The target is a MafI family immunity protein from cyanobacteria (Cyanophyceae). The site is a mostly helical surface that mixes nonpolar and charged side chains, and the binder is a nanobody (VHH). Every structure and binding effect described here is a computed prediction, not a measurement.

Target sequence: MIDSKSVVDALNSALLSVCESLTESQIATIKEYIYVGEWGLALETLCSFLYEEDVNISHKSYKLIEQAGERLTIDNNTWKILESQIKV

Starting nanobody: QVQLQESGGGLVQAGGSLRLSCAASGSISSHNVMGWYRQAPGKQRELVAAISSRGYTNYANSVKGRFTISRDNAANTVYLQMNSLKPEDTAVYYCNVHVFLGLDYYDDYWGQGTQVTVSS

Numbering runs sequentially along each chain, without an antibody scheme. In the starting CDR1, His31 hydrogen-bonds to target Ser25 and Thr29, and Val33 rests on target Tyr35. In CDR2, Ser52, Ser53 and Asn58 gather around target Glu32 and Val36, while Tyr56 lies against target Tyr33, Glu38 and Leu41. In CDR3, His98 meets target Tyr35, Phe100 covers target Ala28, Lys31, Glu32 and Tyr35, and Leu103 reaches target Leu15 and Ile27. Each mutant is made from, and compared with, the incumbent, meaning the best design so far.

The first mutant has lysine in place of Phe100 in CDR3, and it comes out far behind in the prediction. The phenyl ring lies across a helix face, where it can cover the nonpolar parts of even charged side chains. Lysine yields no reliable binding pose, probably because a flexible, charged chain is a poor substitute for that flat surface.

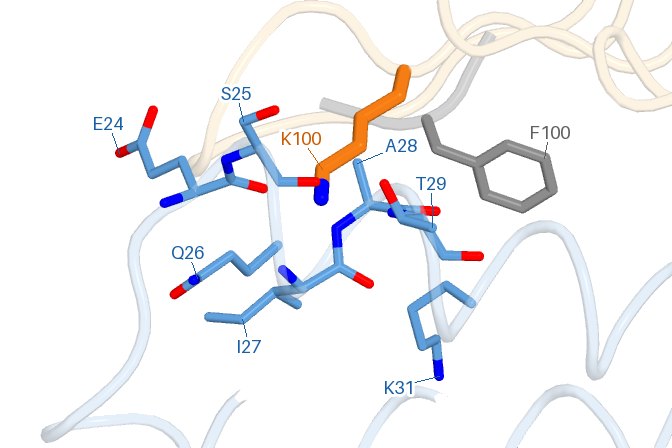
Lysine (orange) in place of binder Phe100 (gray), overlaid on the earlier pose, with target residues in blue, including Ile27, Ala28 and Lys31. Throughout, dashed lines are the polar contacts of just the one model drawn; a bond that most other predictions lack is treated as absent in the text.

Next come lysine in place of Ser53, tyrosine in place of Asn58 and leucine in place of His98. Predicted affinity falls sharply. In the incumbent, Ser53 hydrogen-bonds to target Glu32 through backbone and side chain, Asn58 bonds to the backbone of target Val36, and His98 leans on target Tyr35. The mutant cannot be placed with confidence, and no single replacement can be blamed.

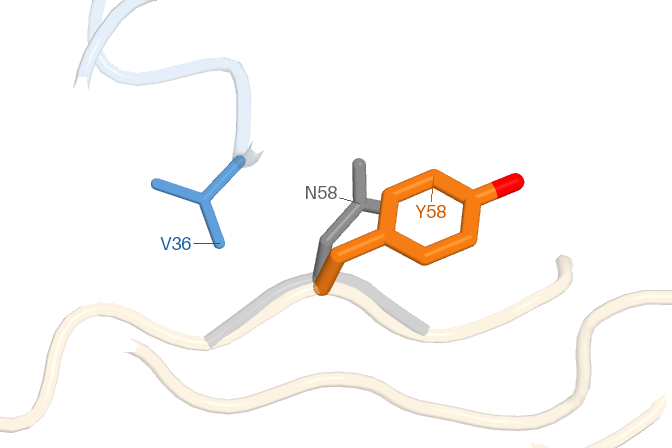
Tyrosine in place of binder Asn58, overlaid on the earlier pose beside target Val36.

With valine in place of Thr57 in CDR2, the modelled interaction is essentially unchanged. Threonine only grazes target Val36 and Glu38, and the similarly sized valine makes no lasting contact, so the hydroxyl seems to matter little. Binder Leu103 picks up target Cys19, but the starting design remains the incumbent.

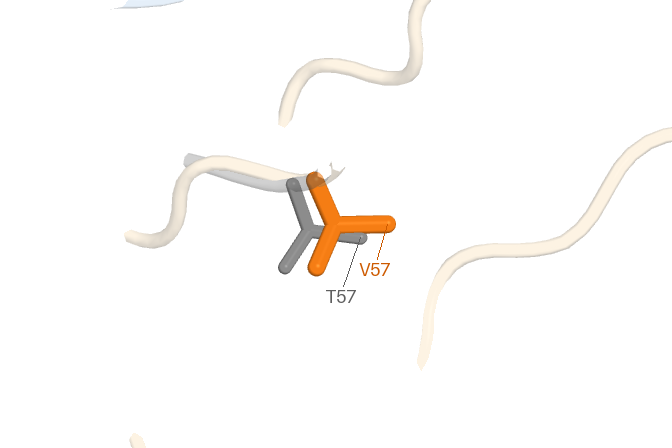
Valine in place of binder Thr57, with no target residue near enough to draw.

A mutant combining asparagine in place of His31, serine in place of Gly102 and phenylalanine in place of Leu103 comes out ahead in the prediction. Asn31 gives up target Ser25, keeps Ala28 and the hydrogen bond to Thr29, and adds a bond to Glu32. Ser102, like the glycine, hardly reaches the target. Phe103 retains target Leu15 and Ile27 and extends to Asn12, Leu16 and Lys31, plausibly covering this largely nonpolar patch more fully. This mutant alone cannot divide the credit, and all three replacements are carried forward.

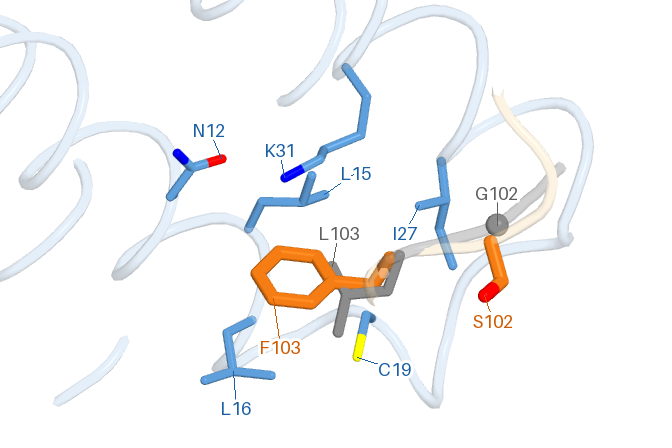
Phenylalanine in place of binder Leu103 and serine in place of Gly102, with target Asn12, Leu15, Leu16, Cys19, Ile27 and Lys31.

Proline in place of Leu101 in CDR3 is predicted to destabilize the complex. Either residue merely brushes target Glu24, and binder Ser102 even gains a backbone hydrogen bond to target Lys31, so the contacts do not explain the loss. Leucine may help the loop hold its shape.

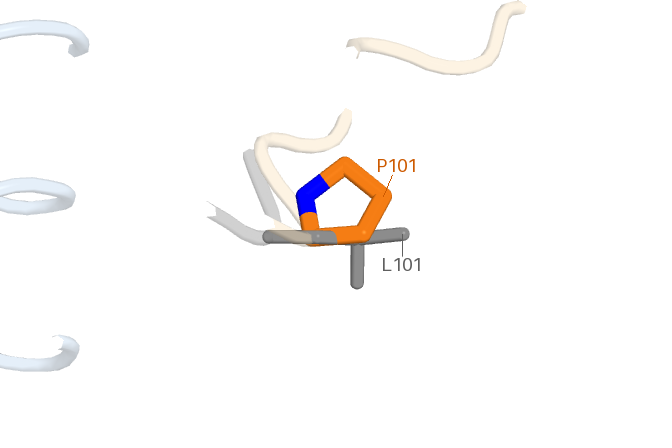
Proline in place of binder Leu101, with no target residue close enough to show.

With arginine in place of Ser53, threonine in place of Asn58 and glycine in place of Leu101, the modelled interaction gets much weaker. No dependable pose emerges. The replacements alter the CDR2 residues that hydrogen-bond to target Glu32 and Val36 and may also loosen CDR3, but their effects cannot be separated.

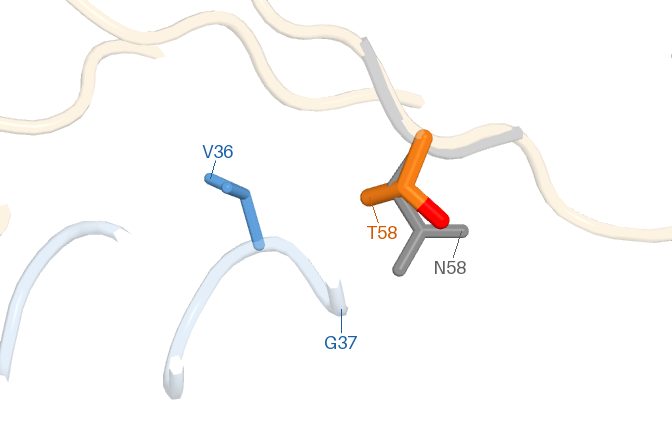
Threonine in place of binder Asn58, overlaid on the earlier pose near target Val36 and Gly37.

Putting leucine in place of Phe103 lowers predicted affinity. Leucine touches target Leu15, Cys19 and Ile27 but lacks the ring's reach to Asn12, Leu16 and Lys31. Because binder Asn31 and Ser102 stay, this mutant isolates position 103 and shows that phenylalanine contributes in its own right, probably through broader packing.

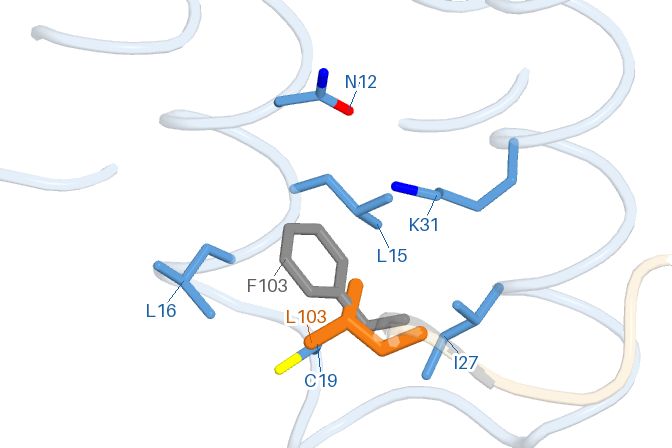
Leucine in place of binder Phe103, among target Asn12, Leu15, Leu16, Cys19, Ile27 and Lys31.

Phenylalanine in place of Tyr56 in CDR2 scores about level with the incumbent. Both rings sit against target Tyr33, Glu38 and Leu41, which suggests that the ring does the work and the hydroxyl adds little. Tyrosine stays.

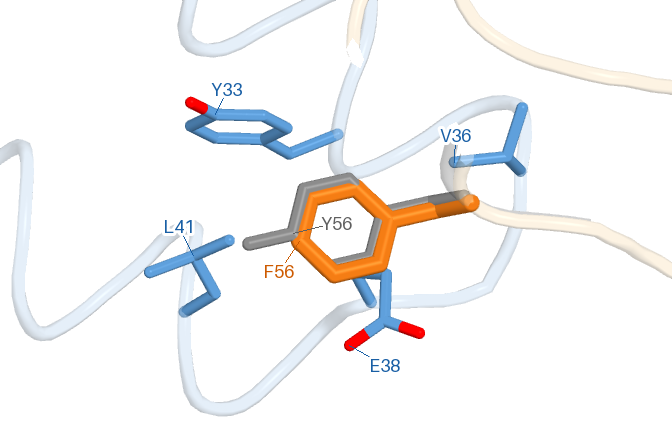
Phenylalanine in place of binder Tyr56, with target Tyr33, Val36, Glu38 and Leu41.

The mutant with threonine in place of Phe100 scores far below the incumbent, and its position on the target is unresolved. Threonine is probably too short to span the helix face from target Ala28 to Tyr35. Since it is uncharged, the earlier lysine result is unlikely to be a matter of charge alone.

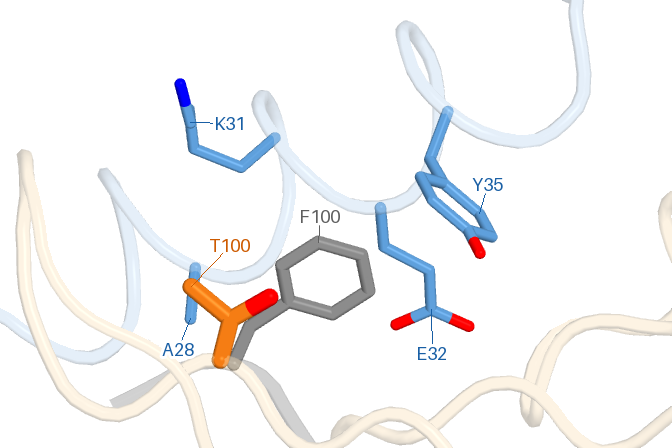
Threonine in place of binder Phe100, overlaid on the earlier pose with target Ala28, Lys31, Glu32 and Tyr35.

Methionine in place of Val33 in CDR1 makes predicted affinity fall steeply. Valine nestles against target Tyr35 and Val36, whereas the mutant finds no convincing pose. Both side chains are hydrophobic, so the likely problem is shape, with too little room for a longer chain.

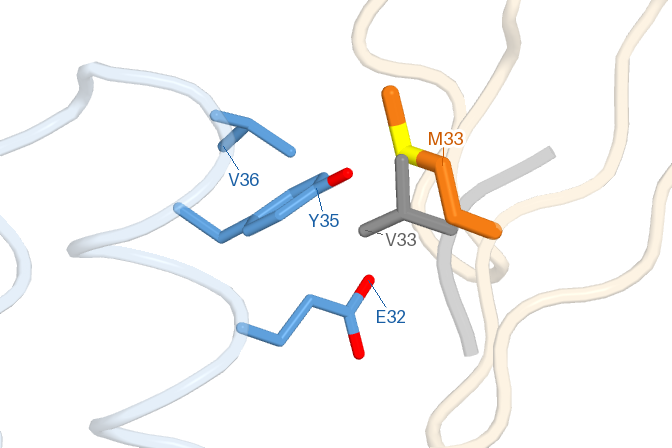
Methionine in place of binder Val33, with target Glu32, Tyr35 and Val36.

With asparagine in place of Leu101, the design comes out behind in the prediction. The residue still only skims target Glu24, but binder Phe103 loses its contact with target Asn12. Together with the proline result, this suggests that Leu101 acts indirectly, perhaps by positioning CDR3.

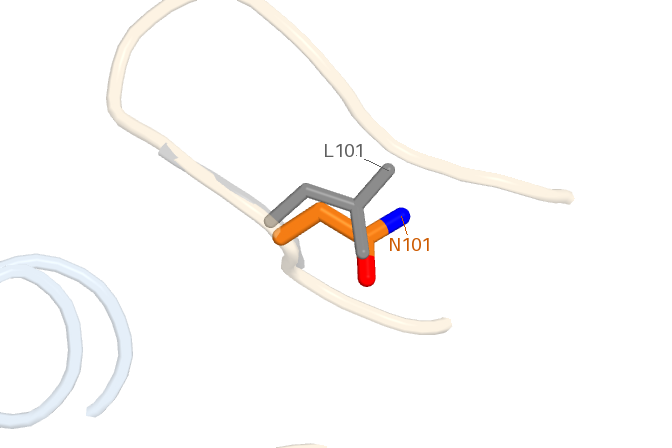
Asparagine in place of binder Leu101, with no target residue within drawing range.

Another mutant carries phenylalanine in place of Asn58, proline in place of Leu101 and glutamine in place of Phe103, and it is predicted to destabilize the complex severely. There is no trustworthy pose to inspect. Proline is already unfavorable alone, and polar glutamine seems ill suited to target Leu15, Leu16 and Ile27, but each replacement's share is unknown.

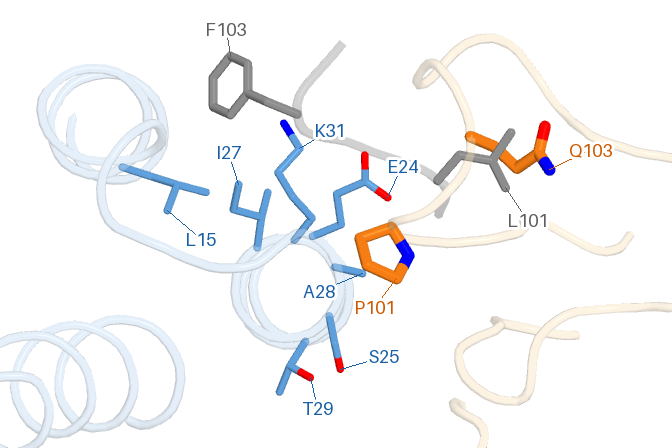
Glutamine in place of binder Phe103 and proline in place of Leu101, overlaid on the earlier pose near target Leu15, Glu24, Ile27 and Lys31.

Tryptophan in place of Asn58 leaves predicted affinity about where it was. The hydrogen bond to the backbone of target Val36 disappears, while the indole rests on Val36 and reaches target Ile2. New packing may offset the lost bond, so bulk alone appears acceptable here. Asparagine is retained.

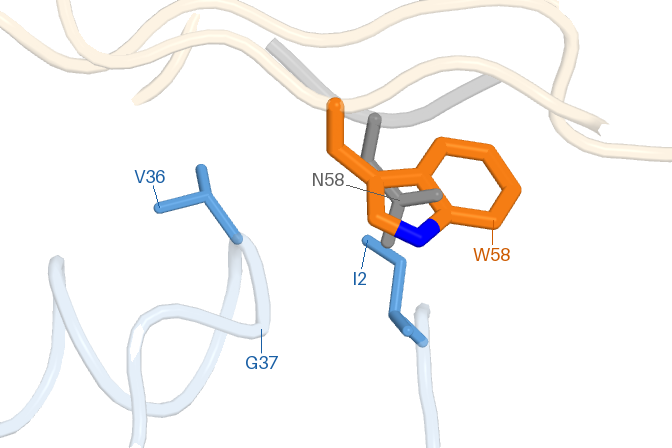
Tryptophan in place of binder Asn58, with target Ile2, Val36 and Gly37.

With tryptophan in place of Phe100, the modelled interaction gets weaker. The indole covers the same target residues, Ala28, Lys31, Glu32 and Tyr35, but contacts shift elsewhere. In CDR1, Asn31 gains a hydrogen bond to target Ser25, and Asn32 and Val33 engage target Glu32. In CDR2, Ser52 loses that glutamate and Asn58 loses its bond to target Val36. An aromatic ring seems to preserve the pose, though the larger one may nudge CDR2 out of position.

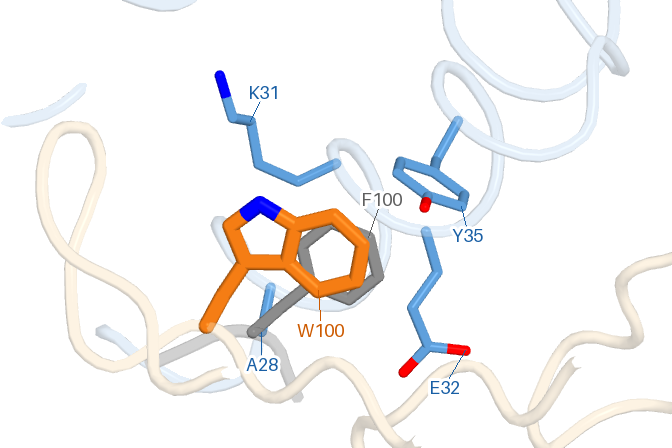
Tryptophan in place of binder Phe100, against target Ala28, Lys31, Glu32 and Tyr35.

Phenylalanine in place of Asp104 in CDR3 raises predicted affinity. Aspartate has no stable contact with the target, whereas the new ring settles on target Leu16, which binder Phe103 also touches. The gain probably comes from extending that hydrophobic contact, and this mutant becomes the incumbent.

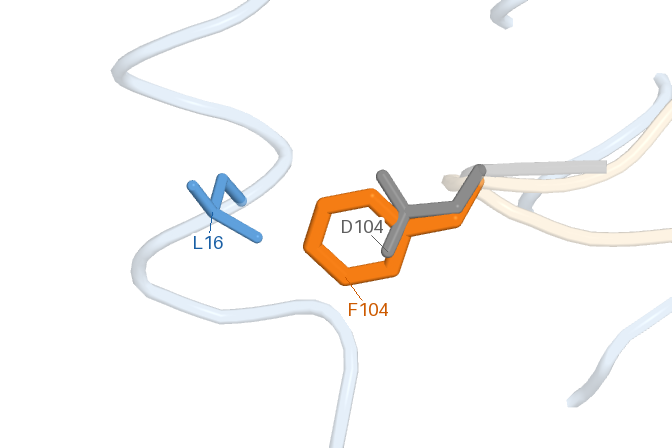
Phenylalanine in place of binder Asp104, beside target Leu16.

On this background, phenylalanine in place of Tyr56 again makes no appreciable difference to the prediction. Contacts with target Tyr33, Glu38 and Leu41 persist, supporting the idea that the hydroxyl is dispensable. The incumbent keeps its tyrosine.

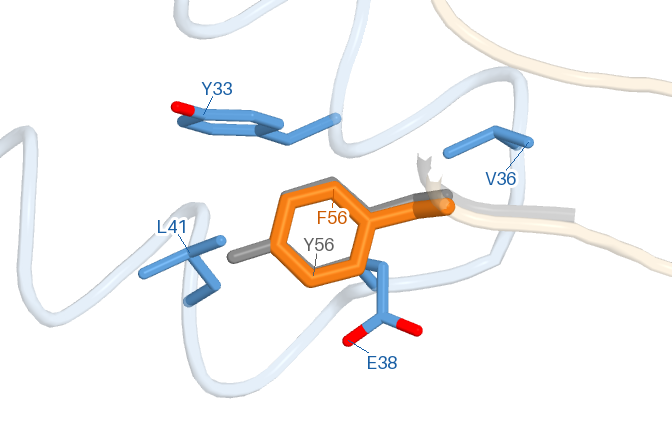
Phenylalanine in place of binder Tyr56, next to target Tyr33, Val36, Glu38 and Leu41.

Threonine in place of Ser52 in CDR2 is predicted to stabilize the complex. Both residues contact target Glu32 and Val36, but threonine brings an extra methyl group. Elsewhere, binder Val33 gains contact with target Glu32 and binder His98 forms a hydrogen bond to target Tyr35, while binder Arg54 loses its packing against target Tyr33. The methyl may seat the loops more snugly, and the replacement is carried forward.

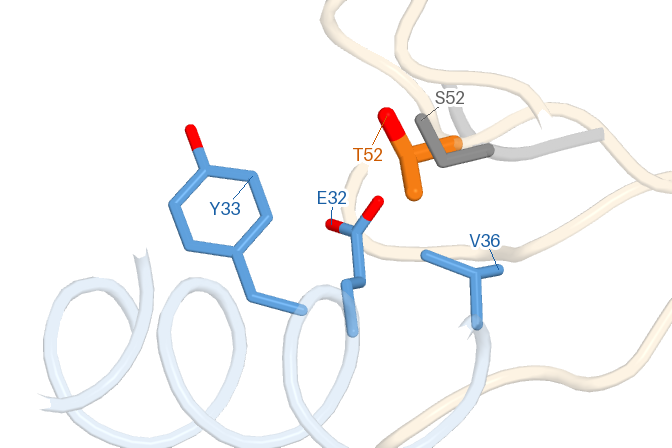
Threonine in place of binder Ser52, with target Glu32, Tyr33 and Val36.

With isoleucine in place of Arg54, glycine in place of Phe100 and aspartate in place of Phe103, the mutant comes out far behind in the prediction. It adopts a different pose, in which all three new residues make only glancing contact. Arg54 is already peripheral in the incumbent, so losing the rings is the likelier cause, although this mutant does not isolate it.

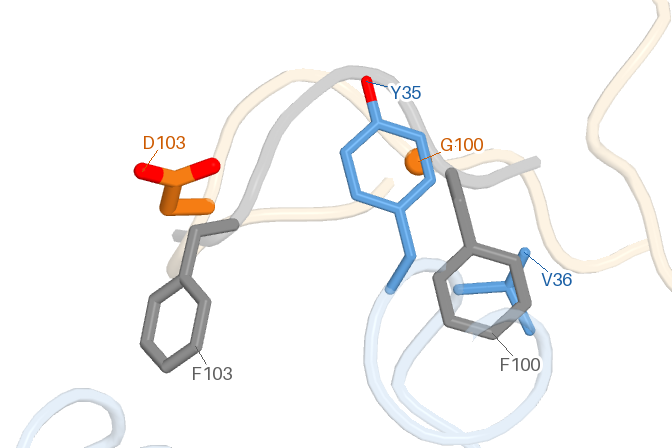
Aspartate in place of binder Phe103 and glycine in place of Phe100, with the old binder overlaid on the new pose near target Tyr35 and Val36.

Lysine in place of Val33, histidine in place of Thr52 and isoleucine in place of Phe103 together score far below the incumbent. No clear pose is found. Lysine and histidine may crowd target Glu32 and Val36, where compact residues sit in the incumbent, and isoleucine lacks the ring's reach, but the individual effects are unresolved.

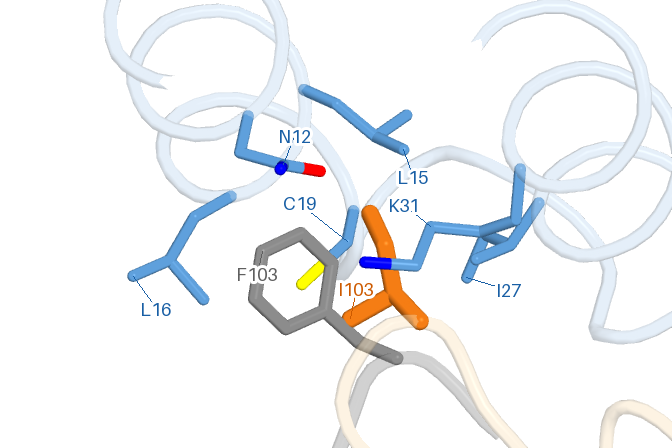
Isoleucine in place of binder Phe103, overlaid on the earlier pose with target Asn12, Leu15, Leu16, Cys19, Ile27 and Lys31.

The best design overall has asparagine in place of His31, threonine in place of Ser52, serine in place of Gly102, and phenylalanine in place of both Leu103 and Asp104. It comes out far ahead of the start in the prediction, with a confidently modelled interface.

Final nanobody: QVQLQESGGGLVQAGGSLRLSCAASGSISSNNVMGWYRQAPGKQRELVAAITSRGYTNYANSVKGRFTISRDNAANTVYLQMNSLKPEDTAVYYCNVHVFLSFFYYDDYWGQGTQVTVSS

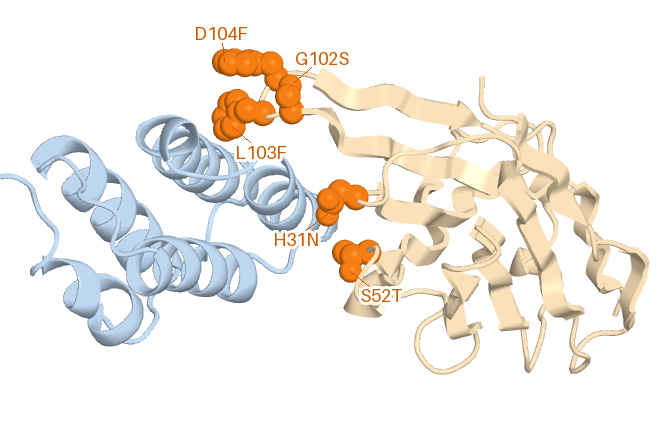
The whole final complex, with the target pale blue, the binder pale orange and side chains that differ from the start as orange spheres.

Against this target, the predictions favor a CDR3 with well-fitted aromatic rings. Phenylalanine is the best residue tried at binder position 100, across target Ala28, Lys31, Glu32 and Tyr35. It also beats leucine at 103, on the patch around target Leu15, Leu16 and Ile27, and aspartate at 104, beside target Leu16. Near target Glu32 and Val36, they favor compact, branched side chains, namely valine at 33 and threonine at 52.

Around that packing, the favored design hydrogen-bonds to target Glu32 through Asn31 and Ser53, and to target Tyr35 through His98, though none of these binder residues is tested alone. There is some freedom in CDR2, where position 56 accepts tyrosine or phenylalanine, 57 threonine or valine, and 58 asparagine or tryptophan. The predictions argue against small, charged or oversized residues at 100, longer chains at 33, and proline or asparagine in place of Leu101, which appears to matter despite making almost no contact with the target.